The starting design is an 80-residue minibinder that lays two helices against a mostly helical patch of its target, a periplasmic heavy metal sensor from Hymenobacter.

Target sequence: MKNFATILLLCSMCYVGSAQPAAPADGSRMTDRAKAMTRQMAEKLPLSEGQYVKVRQLNLRLLTETADVRKQFADDATALDEALANVQMRYEWDLATILRPRQMALYDQSKMSMTAVNLQ

Starting binder sequence: PSERRRAEGRRLLFKLRDNGIDYFEEVKEKYKGGASEEERKEIEEDLRYYIRKTIEFAERTGNEELAKKIIRELIKAAFD

Co-folded model of the target and the binder:
Amino acid sequence: MKNFATILLLCSMCYVGSAQPAAPADGSRMTDRAKAMTRQMAEKLPLSEGQYVKVRQLNLRLLTETADVRKQFADDATALDEALANVQMRYEWDLATILRPRQMALYDQSKMSMTAVNLQ
Amino acid sequence: PSERRRAEGRRLLFKLRDNGIDYFEEVKEKYKGGASEEERKEIEEDLRYYIRKTIEFAERTGNEELAKKIIRELIKAAFD
């Protein structure tokens, strides 16, 4: 149960080959990151056009909430871990309301593999 | 769970229900000429998936009574 923060960090590794920038204040940069994250997800997970739009919006929420949580709890590692886990859990819950069963199973398998890779 | 978490859980459960009902309506249209044995197994597996997710969301958000109602609706959608 103590590894929820690791799961959220795995989403950051979706930007392979780029340095993860320090807490950007610019909303347009978060939008660009959400587009890139969604594009990478779509390479592994076929999405309909309607699903793609909803997933992109959800990915933007994930990135934004993660950044906010890191600012809010920067000095409290336990509170940070709990808040990050809640952000990830809410993301996955909403994702399950968009994806069909096969797609969600693929996401869950990819998440377990990405947990081993995503360290930023 | 807090009231905020219970309310968020109800929102998610209704969205999951609607996703599942829409899925099974699409499946019924796709197989209105009849489903093969393998296709029927897939429908049953998909129903088990939606039930599992409904239970997971309900347990984590304190919405077990709503989940029972939603499971009945999903079963009806899959088999009607």

The structures here are computed, and every outcome rests on a score for the predicted interface rather than on a measurement.

The binder's Leu12, on helix 1, joins Phe57, Arg60 and Thr61, on helix 2, around the target's Trp93. Its Tyr23, Asp46, Tyr49 and Tyr50 gather at the target's Pro101. Salt bridges include binder Glu8 with target Arg90 and binder Glu26 with target Arg100.

What does Glu8Val/Tyr50Ala, one change in each of these helices, do?

Prediction: A large predicted loss. Valine gives up the salt bridge to target Arg90, and alanine hardly reaches target Pro101, where the tyrosine rested. Either loss could be responsible, and new contacts elsewhere do not compensate.

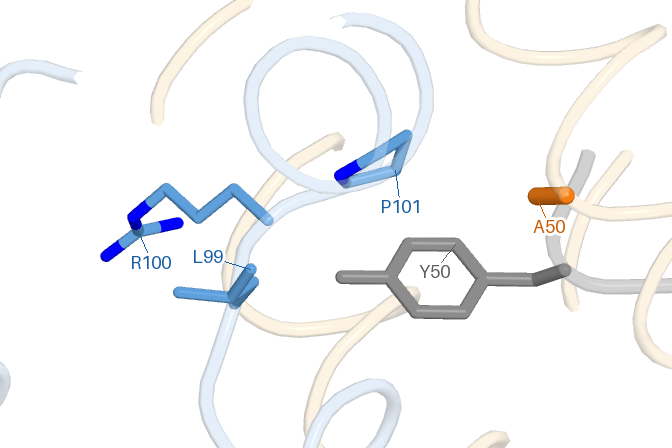
Tyr50Ala beside target Leu99, Arg100 and Pro101, with the old side chain gray, the new one orange and target residues blue. In every panel, a dashed line is a polar contact in that particular model; the discussion ignores those that don't recur across predictions.

How does Glu26Lys, a charge reversal on helix 1, fare?

Prediction: It comes out far behind the starting design. Glutamate paired with target Arg100, whereas the lysine variant cannot be placed reliably on the target. Repulsion between two positive charges is a likely cause.

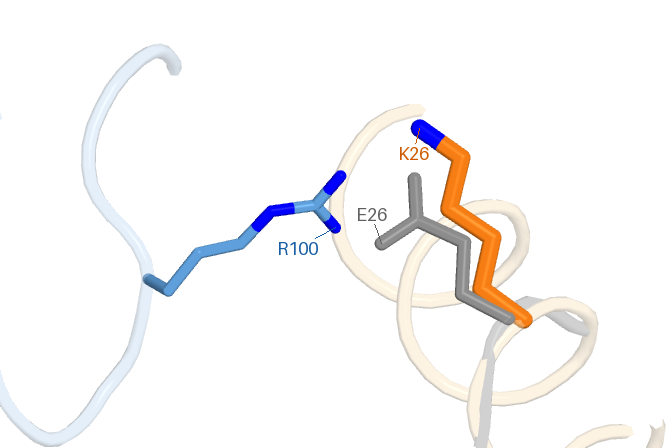
Glu26Lys laid onto the earlier pose, with target Arg100.

Does Leu12Ile, an exchange of isomers on helix 1, matter?

Prediction: The variant is a far poorer predicted binder. Leucine lay against target Trp93 and Asp94, and with isoleucine no dependable complex emerges. Branching closer to the backbone may spoil the fit or strain the helix.

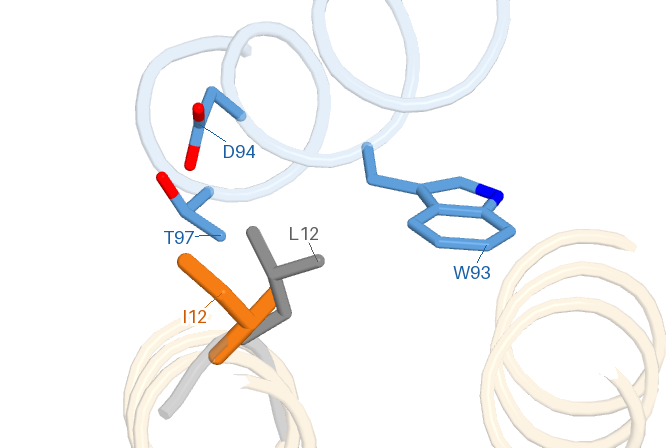
Leu12Ile with target Trp93, Asp94 and Thr97.

What follows from Tyr49Val on helix 2?

Prediction: It is superior by the score and becomes the running best. Valine keeps the tyrosine's contacts with target Pro101 and Met104. Binder Tyr50 now also reaches Met104, and binder Asp46 pairs with target Arg102, although binder Asn19 loses hydrogen bonds. The smaller side chain may let its neighbours settle closer.

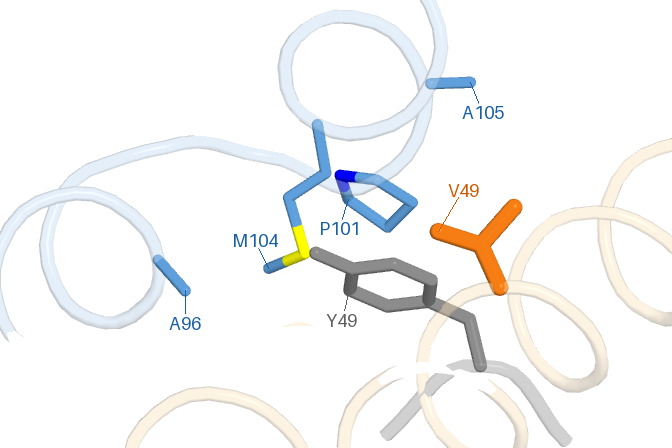
Tyr49Val among target Ala96, Pro101, Met104 and Ala105.

With Val49 in place, what is the effect of Leu12Glu?

Prediction: The design is predicted to bind much more weakly. Leucine sat against target Trp93, while the variant's placement is uncertain. A charge probably suits this nonpolar contact poorly, and the isoleucine result suggests that shape counts too.

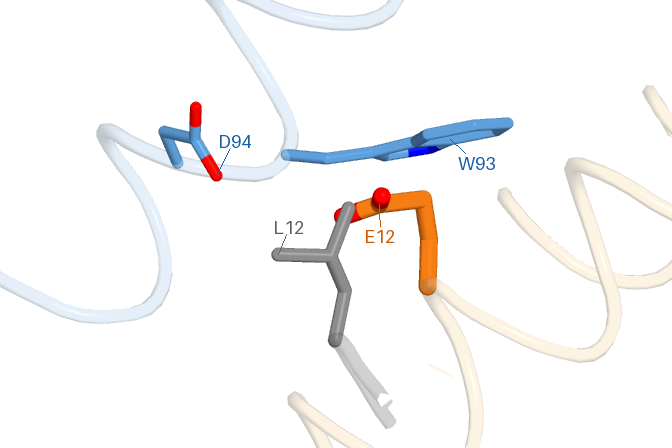
Leu12Glu with target Trp93 and Asp94.

Where does Lys15Asn, on helix 1, leave the design?

Prediction: Behind the running best. Lysine's long side chain lies along target Thr97, which the shorter asparagine only grazes, so lost packing is a plausible explanation.

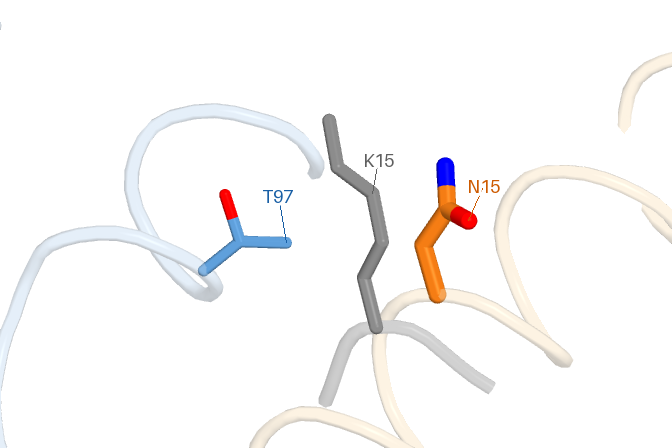
Lys15Asn beside target Thr97.

What happens when Arg52Met/Arg60Met removes two charges from helix 2?

Prediction: The pair is far inferior by the score. Met60 still meets target Met89 but cannot keep arginine's salt bridge to target Glu92. Position 52 loses its faint contact with target Ala105 and Asp108, and binder Asp46 loses its bridge to target Arg102. Lost charge pairing may be the cost, though neither change is tested alone.

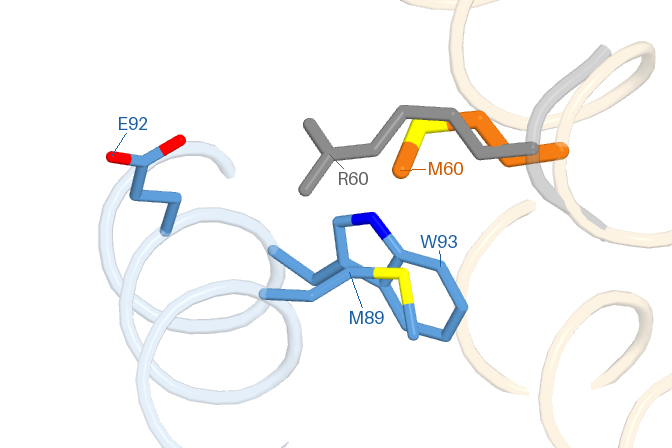
Arg60Met with target Met89, Glu92 and Trp93.

How does helix 1 take Gly9Asn/Glu26Tyr?

Prediction: The predicted loss is large. Where glycine only brushed target Trp93, Asn9 forms a hydrogen bond to target Arg90, but Tyr26 trades the salt bridge with target Arg100 for a glancing touch. The result cannot be pinned on one change, yet it agrees with Glu26Lys in suggesting that this bridge matters.

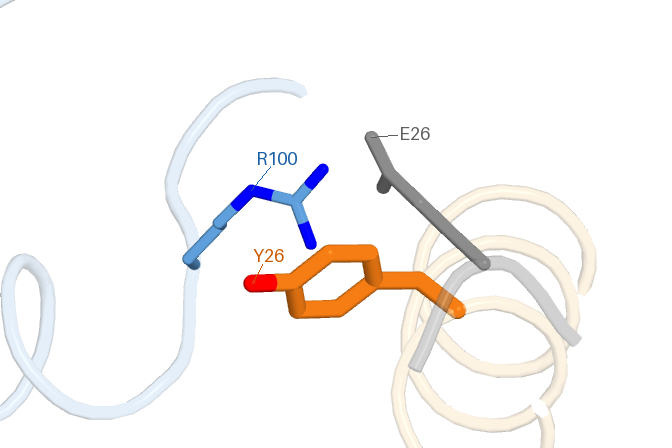
Glu26Tyr beside target Arg100.

What about Arg5Ala, near the start of helix 1?

Prediction: The variant is about level with the running best and is not kept. Arginine touched target Met89 and alanine makes no lasting contact, so that interaction appears dispensable.

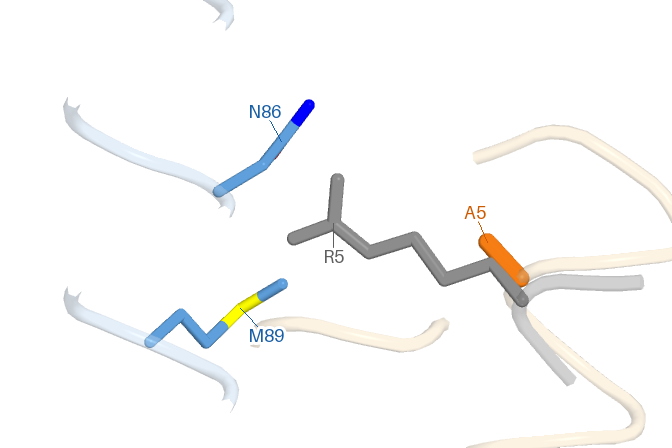
Arg5Ala with target Asn86 and Met89.

What comes of Asp46Trp on helix 2?

Prediction: A much poorer predicted binder. Aspartate nestled against target Pro101 and paired with target Arg102; the variant has no trustworthy binding arrangement. Tryptophan removes the charge and adds bulk, either of which could disrupt the site.

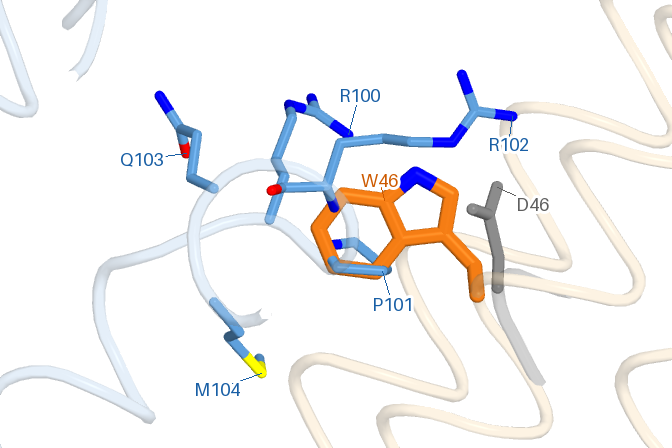
Asp46Trp laid onto the earlier pose, with target Arg100, Pro101, Arg102 and Met104.

How does Phe57Lys, further along helix 2, compare?

Prediction: It falls far behind in the prediction. Phenylalanine covered target Trp93 and Ala96, and with lysine the binder's position becomes unreliable. This nonpolar patch probably offers little to repay stripping water from a charged group.

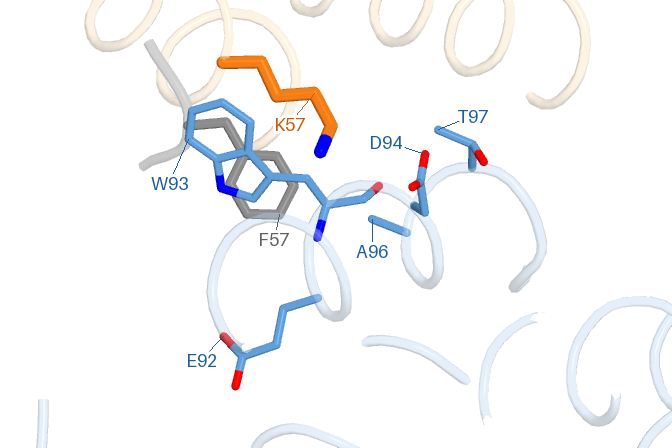
Phe57Lys with target residues including Trp93 and Ala96.

And Asp46Tyr?

Prediction: Binding is predicted to be far weaker. Aspartate's contacts with target Pro101 and Arg102 give way to an uncertain complex. Both aromatic replacements point toward a need for something small, acidic or both.

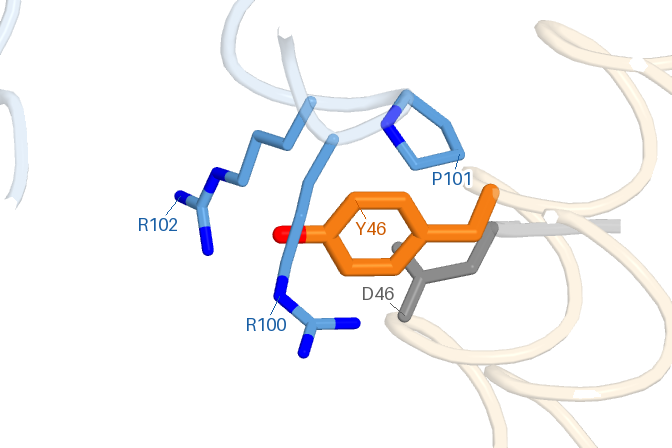
Asp46Tyr with target Arg100, Pro101 and Arg102.

What does Phe57Ile bring?

Prediction: A predicted gain, so Ile57 joins Val49 in the running best. Isoleucine keeps the contact with target Trp93 but not Ala96, and the binder shifts. Its Arg11 gains a salt bridge to target Asp94, while its Glu42 and Asp46 lose theirs to target Arg102 and some like charges draw close. These mixed contacts do not explain the gain, though the contrast with lysine suggests the position should stay hydrophobic.

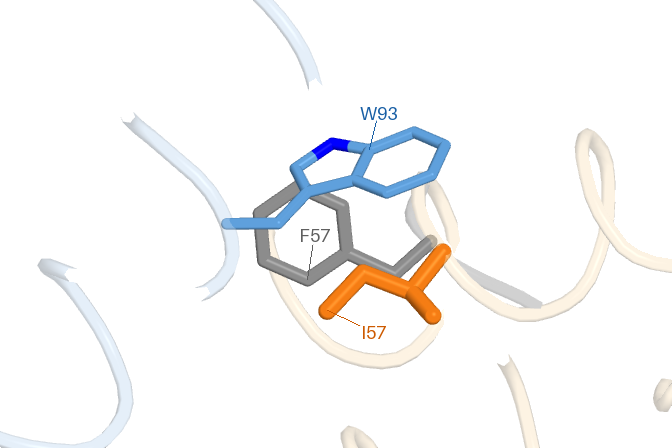
Phe57Ile beside target Trp93, with the old binder laid onto the new pose.

How does Glu56Trp/Arg60Tyr, placing two aromatic side chains on helix 2, turn out?

Prediction: It is inferior to the running best by the score. Both positions already touched target Trp93; now both also reach target Met89, and Trp56 adds target Glu92. However, Glu56's hydrogen bond to Trp93 disappears, which may outweigh the broader packing.

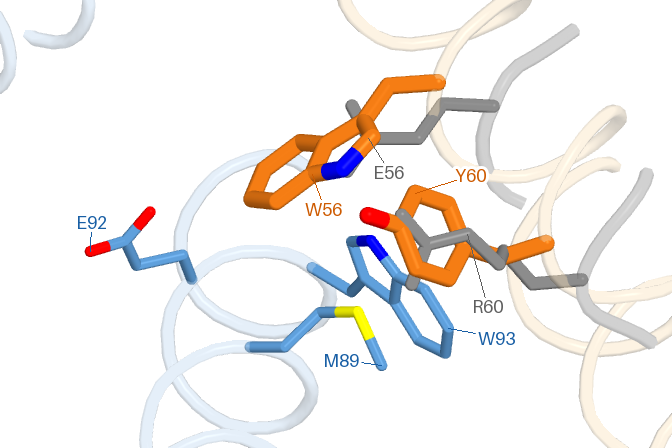
Glu56Trp/Arg60Tyr with target Met89, Glu92 and Trp93.

What is the result of Lys53Ile/Glu56Gln on the same helix?

Prediction: The design is predicted to bind more tightly, and both changes are carried forward. Ile53 retains lysine's contact with target Ala96 and adds target Met104. Gln56 preserves the hydrogen bond to target Trp93 and also reaches target Met89. Elsewhere, two like-charge encounters vanish along with a salt bridge. Better coverage of nonpolar surface may explain the gain, but the credit cannot be divided.

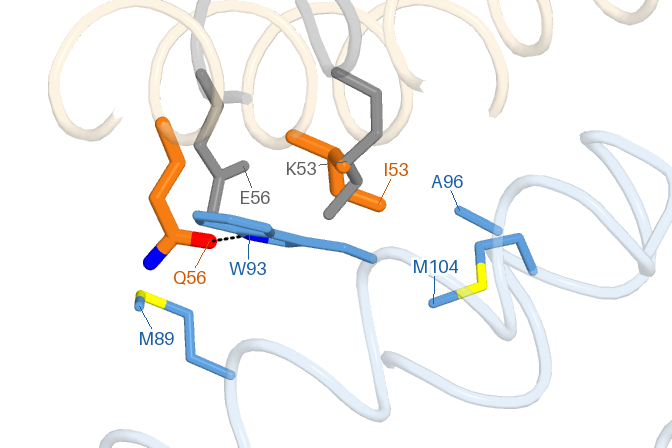
Lys53Ile/Glu56Gln with target Met89, Trp93, Ala96 and Met104.

Back on helix 1, what does Tyr23Phe/Glu26Arg do?

Prediction: It comes out far behind. Phe23 stays against target Arg100 and Pro101 but lets go of target Arg102, while Arg26 loses the bridge to Arg100 and finds no stable partner. Position 23 may contribute, but every variant lacking Glu26 has suffered a large predicted loss.

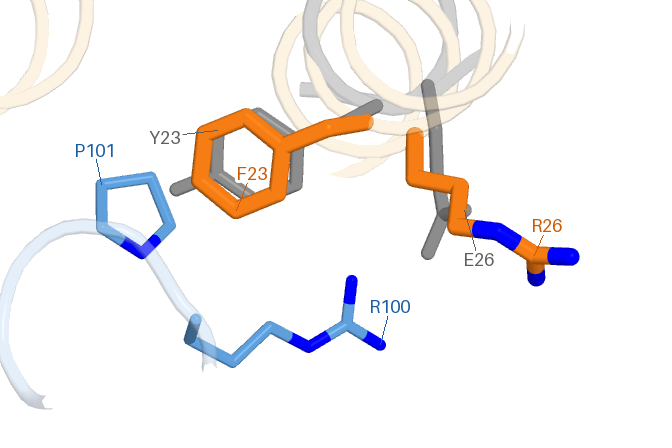
Tyr23Phe/Glu26Arg with target Arg100 and Pro101, the old binder laid onto the new pose.

Does Gln56Val alter the picture?

Prediction: It makes a poorer predicted binder. Valine scarcely meets target Trp93, forfeiting glutamine's hydrogen bond there and its contact with target Met89. Together with the Trp56 variant, this suggests that the position benefits from both reach and a polar tip.

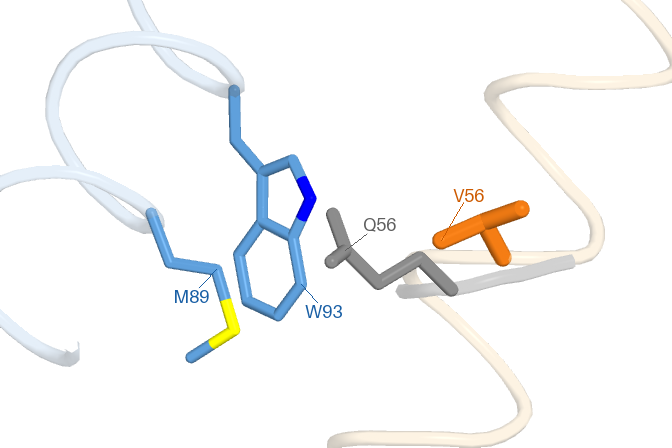
Gln56Val with target Met89 and Trp93.

How does Gly20Leu/Tyr50Met, involving both helices, perform?

Prediction: The score is essentially unchanged, and the running best stands. Leu20, like glycine, only skims target Pro101. Met50 gives up tyrosine's hydrogen bond to the backbone of target Ala96, but stays on Pro101 and adds target Met104, perhaps an even trade.

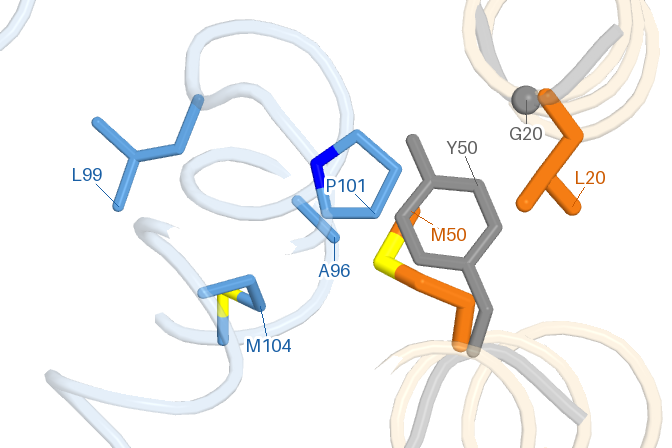
Gly20Leu/Tyr50Met with target Ala96, Leu99, Pro101 and Met104.

The best design overall carries Tyr49Val/Lys53Ile/Glu56Gln/Phe57Ile. It is a far better predicted binder than the start, and its interface is modelled with confidence.

Final binder sequence: PSERRRAEGRRLLFKLRDNGIDYFEEVKEKYKGGASEEERKEIEEDLRVYIRITIQIAERTGNEELAKKIIRELIKAAFD

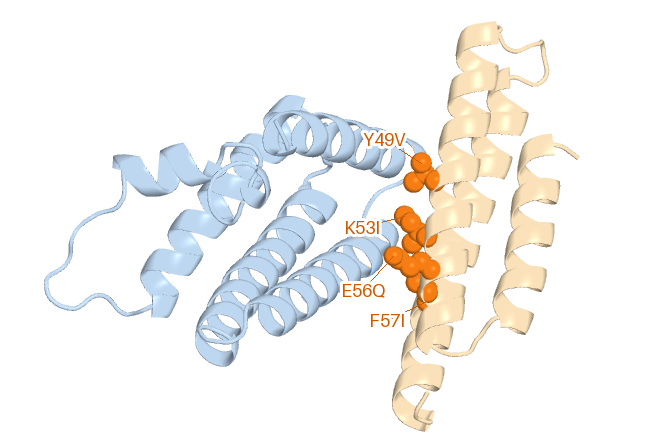
The final complex, with the target pale blue, the binder pale orange and side chains that differ from the start as orange spheres.

For this target, the predictions favor well-fitted hydrophobic side chains over sheer bulk: binder Leu12 and Ile57 against target Trp93, and binder Val49 and Ile53 across target Ala96, Met104 and Ala105. They also favor a long hydrogen-bonding residue such as glutamine at binder position 56, the reach of binder Lys15 toward target Thr97, and probably a sizeable side chain, tyrosine or methionine, at binder position 50 over target Pro101.

Around this core, they favor complementary charge, above all binder Glu26 facing target Arg100 and binder Asp46 beside target Arg102. On the binder, they argue against positive charge at 26, aromatic bulk at 46, lysine at 57, and glutamate or even isoleucine at 12. Arg60 also seems worth keeping, although it is only ever replaced alongside another change.